A phenylalanine at the end of a helix, close to the C-terminus, is the landmark of this site on a DRTGG domain-containing protein from Bacillota. The site also takes in the charged tail that follows it, the N-terminus, and a stretch bearing a glutamate, a glutamine and a tyrosine.

Target: MVVNDLITILKGRCIASDSKINREIQYVFCCDTLKVVDDKASSDYAWVNSNVDKTSIDLAVKKSLSCIVIPYDITIEEDVIKYAEQNEIPIVSTGYCSYKVCSKIYEAFKERT

Starting antibody Fv: VH: EVKLVESGGGLVQPGGSLSLSCAASGFTFSDYAMTWVRQPPGKALEWLALIGNEEEGGTTEYSASVKGRFTISRDNSQSILYLQMNALRAEDSATYYCTRSKTESTGIDYWGQGTTLTVSS VL: DIQMTQSPASLSVSVGETVTITCRATKNVWSSLAWYQQKQGRSPQLLVYAASTLKDGVPSRFSGSGSGTQFSLRINSLQSEDFGNYYCQHNLGGQRTFGGGTKLEIK

Co-folded model of the target and the binder:
């Protein structure tokens, strides 16, 4: 599964680094606590984060994450989008809430529905 | 250097049982999903079972051909993968490979050398 | 289980030719597909993962493409070391069914 698959699953859009949507997704991590992400997230994770800022981008680079997923159609500042583009971190935006994001991705991975 | 070394293959009668093991080294074993794949002589590869990494909770999946007869397990403290095989049949004769994937949803990035099981009547 | 249908079953070709191997899934597997090469008497080795990403160290003459239910492996300018067996495998949801394989032989 790659970042581009998440765009389809989540009826979303890529708002940064759309040249990198073929990156593999190995796991999905849903947590807004930066210390927990720093301690527990690993390379090629997709990060569901509702509070994206430049610090989030720095952490995604540090952990070699595949992308950030923004739920609730939350808008972020233009300079954060440009920062993500400069650091080659894809950002996927969706109207789904965090619960629905996780459940939709889980269902697609398991083929149980 | 990543290494996967299978052992426990041999000759068994139909209906018998056998346990395979795979010693893993050169990586953090608990970070990886592990699988068993077999190949009968001159035939295609067949996936048998998967066990998830520690983050995935060590969840297991089985192919329909072995579900109920085979059990995959792991010992993360010793870095050993196991396959318990019961009710063995002639069609279970194959080379058995231990394999590694980063997660349950990613491809196999390393293969062992294999161990050979023969089930003969 | 999701089944993979791989074709052709065998090819007889010359060095320098271009070949394409195809793989079809019975259900949408998204981009969760890998390609492996197995030389005679050896364990398989990963060539392509996530449908189109080459594993590090794999020559650029190999390329994977496709998504959903249809996938291809292309080998440009075939070399003598490329002969052997090729397998596709999906890896969606913990399942990992293989295609039937393609034997690539020297003509």
């Amino acid at each position: 599964m790659v970042v581009n698959d998440l765009i389809t699953i989540l009826k979303g859009r890529c708002i940064a680094s759309d040249s990198k949507i073929n990156r593999e997704i190995q796991y999905v991590f849903c947590c807004d606590t930066l210390k927990v992400v720093d301690d527990k997230a690993s390379s090629d994770y997709a990060w569901v984060n509702s509070n994206v800022d430049k610090t989030s981008i720095d952490l995604a680079v540090k952990k070699s994450l595949s992308c950030i997923v923004i739920p609730y159609d939350i808008t972020i500042e233009e300079d954060v989008i440009k920062y993500a583009e400069q650091n080659e971190i894809p950002i996927v935006s969706t109207g789904y809430c965090s619960y629905k994001v996780c459940s939709k991705i889980y269902e697609a991975f398991k083929e149980r529905t | 250097e990543v290494k996967l070394v299978e052992s426990g293959g041999g000759l068994v009668q139909p209906g018998g049982s056998l346990s395979l093991s795979c010693a893993a080294s050169g990586f953090t074993f608990s970070d990886y999903a592990m699988t068993w794949v077999r190949q009968p002589p001159g035939k295609a590869l067949e996936w048998l079972a998967l066990i998830g990494n520690e983050e995935e909770g060590g969840t297991t999946e089985y192919s329909a051909s072995v579900k109920g007869r085979f059990t995959i397990s792991r010992d993360n403290s010793q870095s050993i993968l196991y396959l318990q095989m019961n009710a063995l049949r002639a069609e279970d004769s194959a080379t058995y490979y231990c394999t590694r994937s980063k997660t349950e949803s990613t491809g196999i990035d390393y293969w062992g050398q294999g161990t050979t099981l023969t089930v003969s009547s | 289980d999701i089944q993979m249908t791989q074709s052709p079953a065998s090819l007889s070709v010359s060095v320098g030719e271009t070949v394409t191997i195809t793989c079809r899934a019975t259900k949408n597997v998204w981009s969760s597909l890998a390609w492996y090469q197995q030389k005679q008497g050896r364990s398989p080795q990963l060539l392509v993962y996530a449908a189109s990403t080459l594993k590090d160290g794999v020559p650029s003459r190999f390329s994977g493409s496709g998504s959903g239910t249809q996938f291809s492996l292309r080998i440009n300018s075939l070399q003598s070391e490329d002969f052997g067996n090729y397998y596709c495998q999906h890896n969606l949801g913990g399942q990992r069914t293989f295609g039937g394989g393609t034997k690539l032989e020297i003509k």

All structures here are predicted, and every effect on binding is a judgment from how a model scores the interface, not a measurement. Numbering is sequential along each chain. Antibody residues are marked VH or VL, and unmarked residues belong to the target.

At the start, CDR-H3 reaches Gln26, Phe109 and Lys110, while CDR-H2 lies against Tyr27. CDR-L1 covers the target's N-terminus, CDR-L2 meets Glu24, and CDR-L3 runs beside Phe109 and Glu111.

## Candidate 1

VH G107A, VL A50F and VL L92N together are far inferior to the start by the score. Beforehand, VL Ala50 rests against Glu24 and VL Leu92 against Phe109 and Glu111, while VH Gly107 has no stable contact. The mutant cannot be placed reliably, so crowding near Glu24 and lost nonpolar contact are only possible causes.

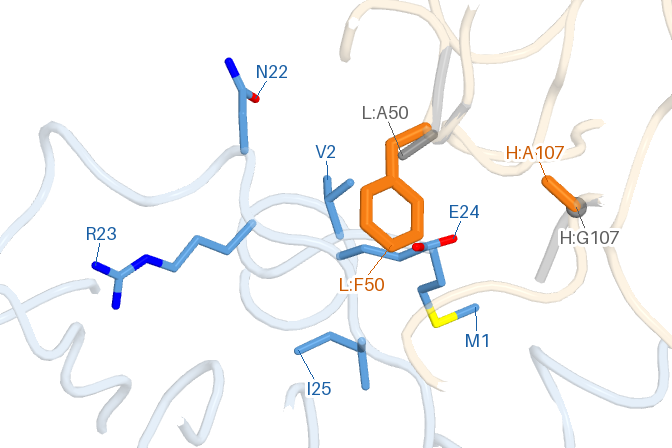
VL A50F and VH G107A are overlaid on the earlier pose near Arg23 and Glu24, with old side chains gray, new ones orange and target residues blue. The close-ups each come from a single predicted structure, whose polar contacts are dashed; only those that persist from model to model count as bonds in the text.

## Candidate 2

With VH T103V, VH S105D and VL S32D, the score is far inferior. The original residues hydrogen-bond to the Gln26 backbone, touch Phe109 and hydrogen-bond to the Met1 backbone, respectively. No dependable pose emerges, though burying two new carboxylates could be costly.

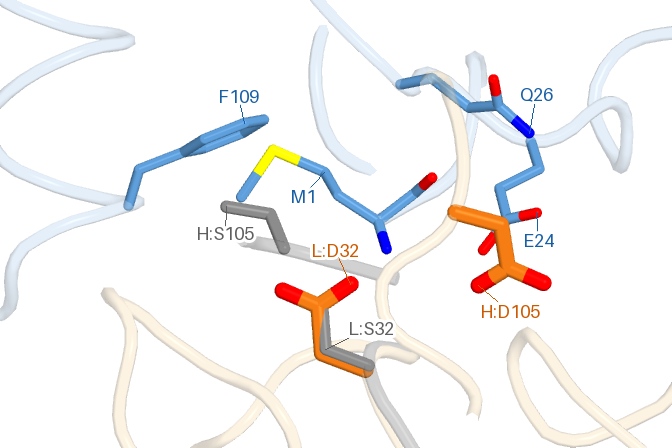
VL S32D and VH S105D are overlaid on the earlier pose beside Met1 and Phe109.

## Candidate 3

VH G107K is superior by the score and becomes the best design so far. Where glycine makes no lasting contact, lysine forms a salt bridge with Glu24. Its long, positively charged side chain probably helps by reaching an acid that glycine cannot.

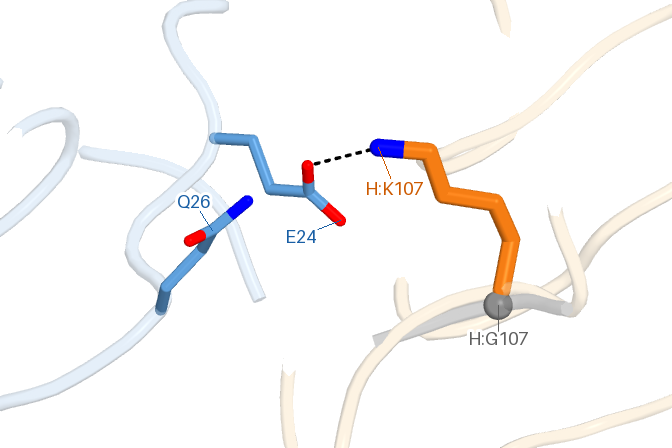
VH G107K is shown with Glu24 and Gln26.

## Candidate 4

Adding VL S31G and VL S32A gives a design far inferior to candidate 3 by the score. VL Ser31 normally touches Val2 and hydrogen-bonds to Asp5, and VL Ser32 bonds to the Met1 backbone. The new pose is uncertain, but removing both hydroxyls plausibly undoes this polar network.

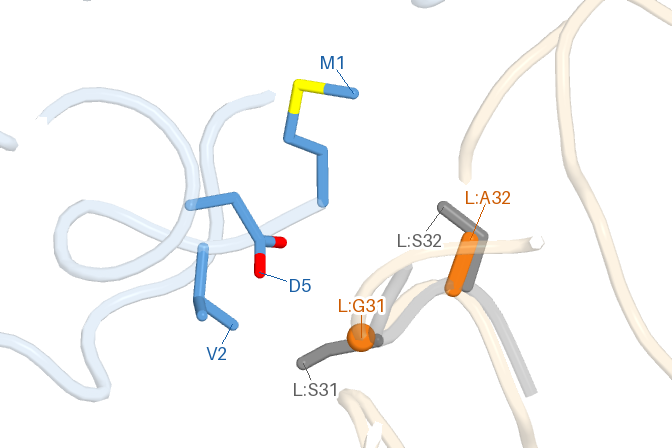
VL S31G and VL S32A appear with Met1, Val2 and Asp5.

## Candidate 5

VH T106L, VL S31R and VL L92W prove far inferior by the score. Each enlarges a residue already in contact, with Gln26, Asp5 and Phe109 respectively. The bulk may not fit, but there is no trustworthy pose to check.

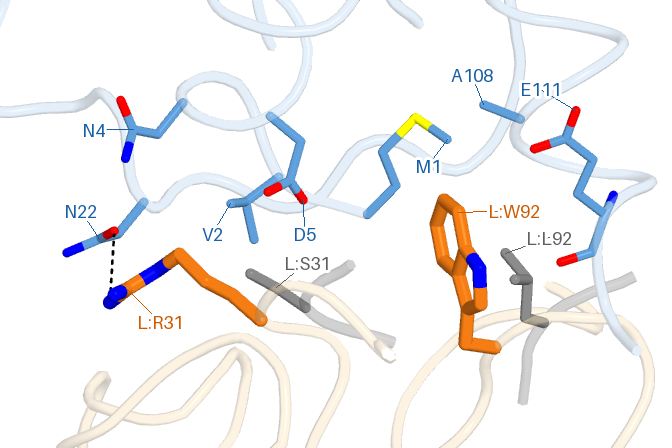
VL L92W and VL S31R are drawn with Met1, Asp5, Ala108 and Glu111.

## Candidate 6

Pairing VH S105F with VL Q95S is superior by the score, and both are kept. VH Ser105 only grazes Phe109 in candidate 3, whereas phenylalanine lies against Tyr27, Phe109 and Lys110, a surface whose rings should suit it. VL residue 95 trades a faint touch on Arg112 for hydrogen bonds to Glu111, and VH Glu61 gains a salt bridge with Lys110. Either mutation, or both, could be responsible.

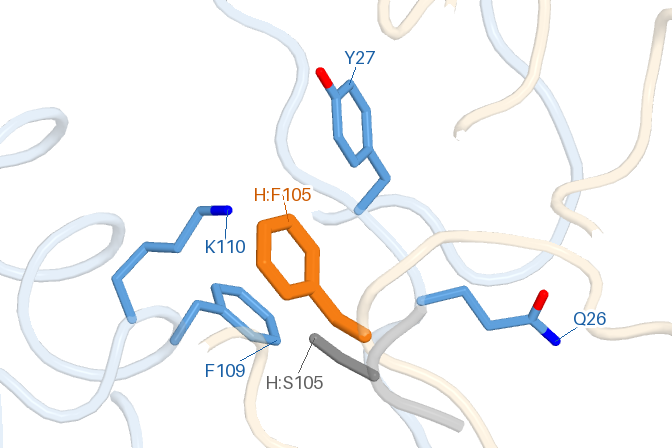
VH S105F is shown among Gln26, Tyr27, Phe109 and Lys110.

## Candidate 7

The combination of VH T103D, VH E104K and VL L92F scores as far inferior to candidate 6. VH Thr103 ordinarily bonds to the Gln26 backbone, VH Glu104 pairs with Lys110, and VL Leu92 touches Phe109. Reversing the charge beside Lys110 may cause repulsion, although no reliable pose supports this.

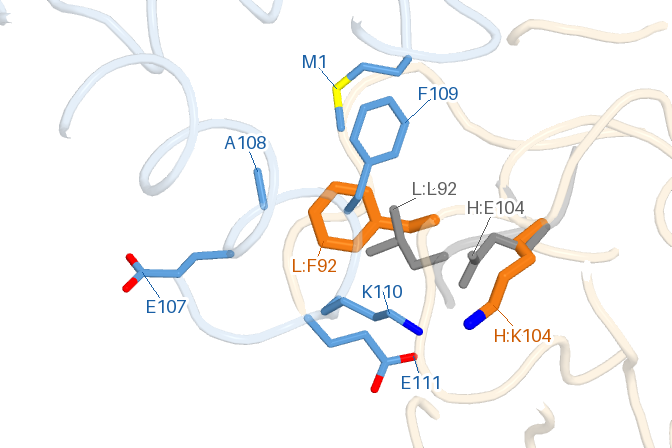
VL L92F and VH E104K are overlaid on the earlier pose near Phe109 and Lys110.

## Candidate 8

VH F105L, VL G93R and VL G94I make the design far inferior by the score. VH Leu105 still reaches Phe109 but not Tyr27 or Lys110. VL Arg93 swaps the backbone bond to Phe109 for a salt bridge with Glu111, while VL Ile94 merely brushes Arg112. The antibody shifts and VH Thr103 loses its bond to Gln26, losses that new salt bridges apparently cannot repay.

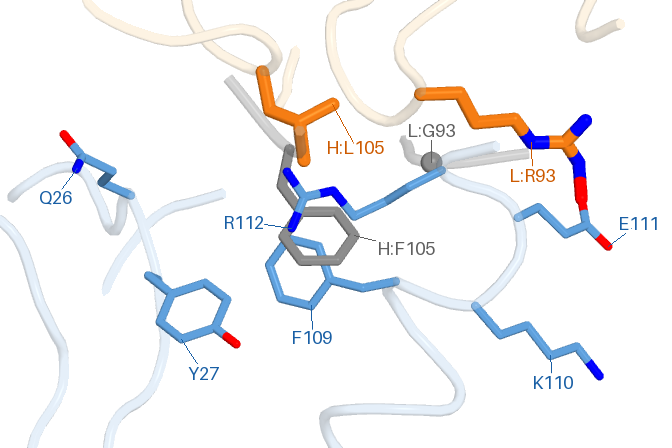
VH F105L and VL G93R appear with Tyr27, Phe109, Glu111 and Arg112.

## Candidate 9

For VL G93R, VL G94H and VL S95T, the score is far inferior. VL Arg93 bonds to the backbone of Glu111 instead of Phe109, VL His94 skims Arg112, and VL Thr95 lacks serine's bonds to Glu111. Larger side chains seem to disturb how this loop lines up with the target's tail.

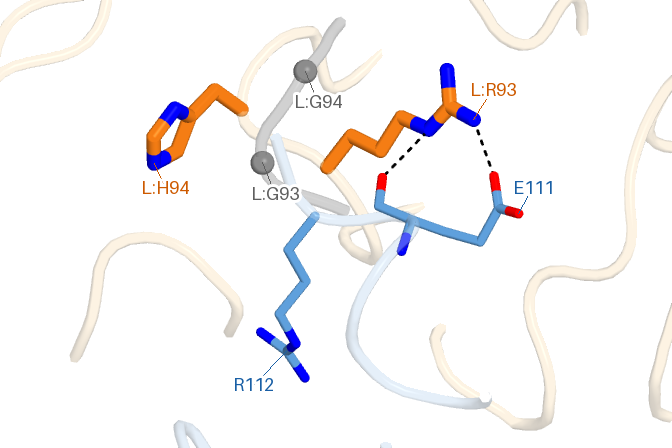
VL G93R and VL G94H are shown by Glu111 and Arg112, with the old binder overlaid on the new pose.

## Candidate 10

On its own, VL G93Y is far inferior by the score. Tyrosine keeps the backbone bond to Phe109 and adds contact from Lys110 to Arg112, but VL Ile2, VL Leu92 and VL Ser95 each lose an interaction with Glu111. The ring appears to gain its contacts at its neighbours' expense.

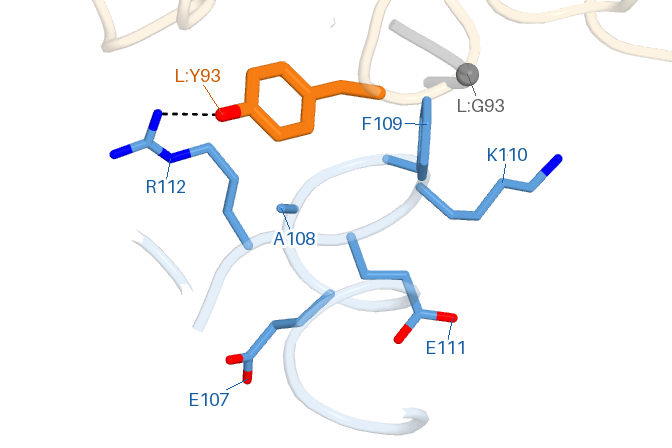
VL G93Y is drawn beside the target stretch from Glu107 to Arg112.

## Candidate 11

VH E104D comes out inferior by the score. The shorter acid retains the salt bridge with Lys110, so the local contact does not explain the result. Elsewhere, VL Ala50 leaves Glu24 and VL Ser95 loses a bond to Glu111, suggesting an indirect effect.

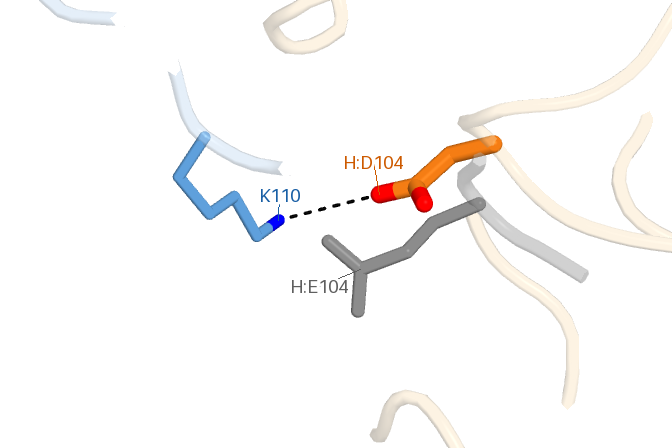
VH E104D is shown with Lys110.

## Candidate 12

VH T106S with VL Y49F is superior by the score, replacing candidate 6 as the best design so far. Serine preserves threonine's contact with Gln26 and adds a hydrogen bond, perhaps because its hydroxyl turns more freely. VL Phe49 rests on Glu24 as tyrosine does, and VH Lys102 gains a bond to Ser42. The new bonds may explain the gain, but neither mutation is tested alone.

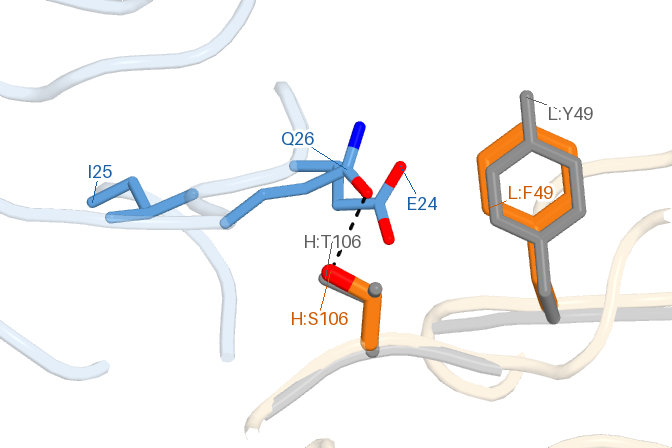
VH T106S and VL Y49F appear with Glu24, Ile25 and Gln26.

## Candidate 13

Introducing VH K107Y and VL G93Q leaves the score inferior to that of candidate 12. Tyrosine touches Glu24 but cannot reproduce lysine's salt bridge. VL Gln93 adds a backbone bond to Glu111 and leans on Lys110, which loses its salt bridges to VH Glu61 and VH Glu104. The lost charge pairing probably outweighs the additions.

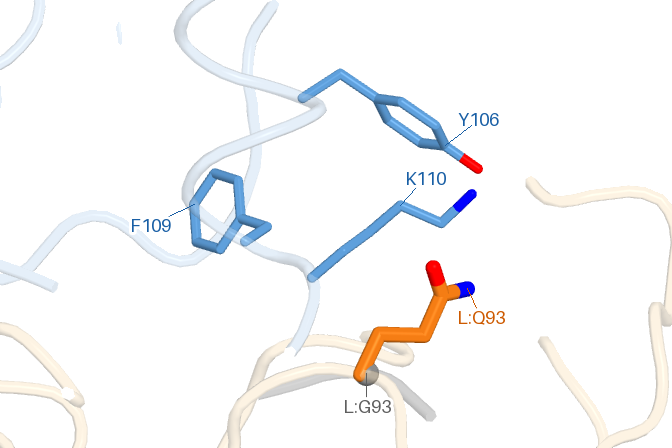
VL G93Q is shown with target Tyr106, Phe109 and Lys110.

## Candidate 14

VL S32L plus VL G93W is far inferior by the score. Two small residues that bond to the target's backbone, at Met1 and Phe109, become bulky and hydrophobic. Crowding is plausible, but the pose is too uncertain to tell.

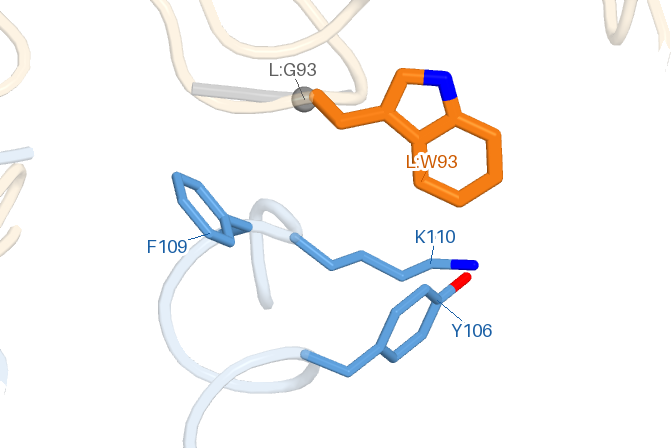
VL G93W is drawn near target Tyr106, Phe109 and Lys110.

## Candidate 15

VH E55Y and VH E104Y yield a far inferior score. VH residue 55 gives up a hydrogen bond to Tyr45 and only glances off Tyr27, while VH residue 104 exchanges its salt bridge with Lys110 for a hydrogen bond. Neither ring seems to find packing that would compensate.

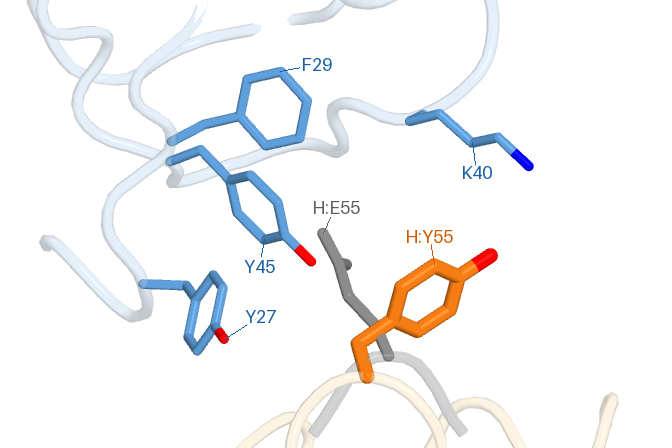
VH E55Y appears with Tyr27, Phe29, Lys40 and Tyr45.

## Candidate 16

VH E55T, VL N91H and VL L92K are together superior by the score and are kept. VH Thr55 just brushes Tyr45, and VL His91, like the asparagine before it, has no consistent contact. VL Lys92 lies along Phe109 and Lys110, its hydrocarbon stem presumably standing in for leucine.

VL Ile2 gains a backbone bond to Glu111 and VH Lys102 reaches Ser43. However, VH Glu104 loses its salt bridge and VL Asp1 approaches the like-charged Glu111, so the contacts do not clearly explain the gain.

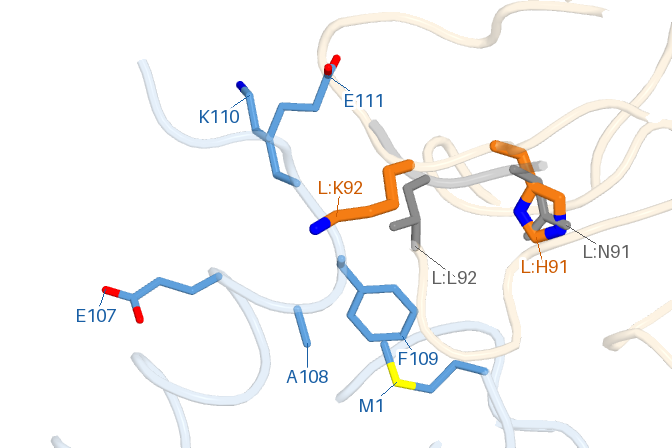
VL L92K and VL N91H are shown with Met1, Phe109, Lys110 and Glu111.

## What the predictions favor

Candidate 16 is the best overall, far superior to the start in predicted binding and with a confidently modelled interface. It carries E55T, S105F, T106S and G107K in VH, and Y49F, N91H, L92K and Q95S in VL.

Final design: VH: EVKLVESGGGLVQPGGSLSLSCAASGFTFSDYAMTWVRQPPGKALEWLALIGNETEGGTTEYSASVKGRFTISRDNSQSILYLQMNALRAEDSATYYCTRSKTEFSKIDYWGQGTTLTVSS VL: DIQMTQSPASLSVSVGETVTITCRATKNVWSSLAWYQQKQGRSPQLLVFAASTLKDGVPSRFSGSGSGTQFSLRINSLQSEDFGNYYCQHHKGGSRTFGGGTKLEIK

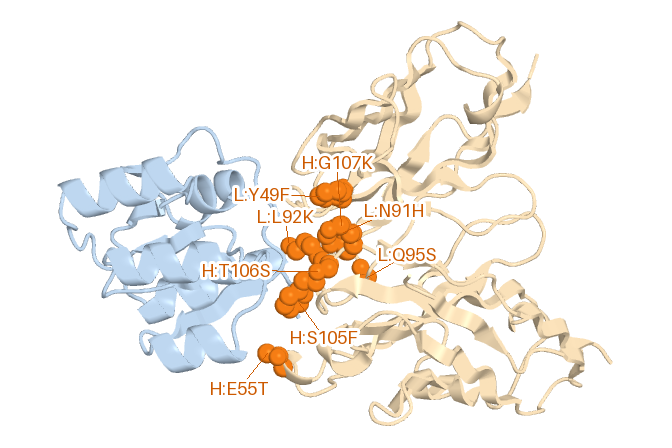
The final complex shows the target in pale blue and the binder in pale orange, with side chains that differ from the start as orange spheres.

In CDR-H3, the predictions favor a positive charge at VH 107 facing Glu24, the only gain traced to a single mutation. They also support an aromatic ring at VH 105 against Tyr27 and Phe109, and small hydroxyl side chains at VH 103 and VH 106 for Gln26. Lys110 pairs with VH Glu61, and glutamate fares best of the residues tried at VH 104, even though its salt bridge does not persist.

In VL, they favor keeping serines at 31 and 32 for the target's N-terminus, beside the unmutated VL Trp30 on the first helix. CDR-L3 does best with glycine at VL 93, bonded backbone to backbone with Phe109, serine at VL 95 for Glu111, and leucine or lysine at VL 92.

The clearest thing to avoid is bulk at VL 93, since every candidate that replaces this glycine scores as inferior. On the weaker evidence of combined mutations, the predictions also disfavor replacing the CDR-L1 serines, putting rings at VL 92, and adding acids at VH 103 or VH 105.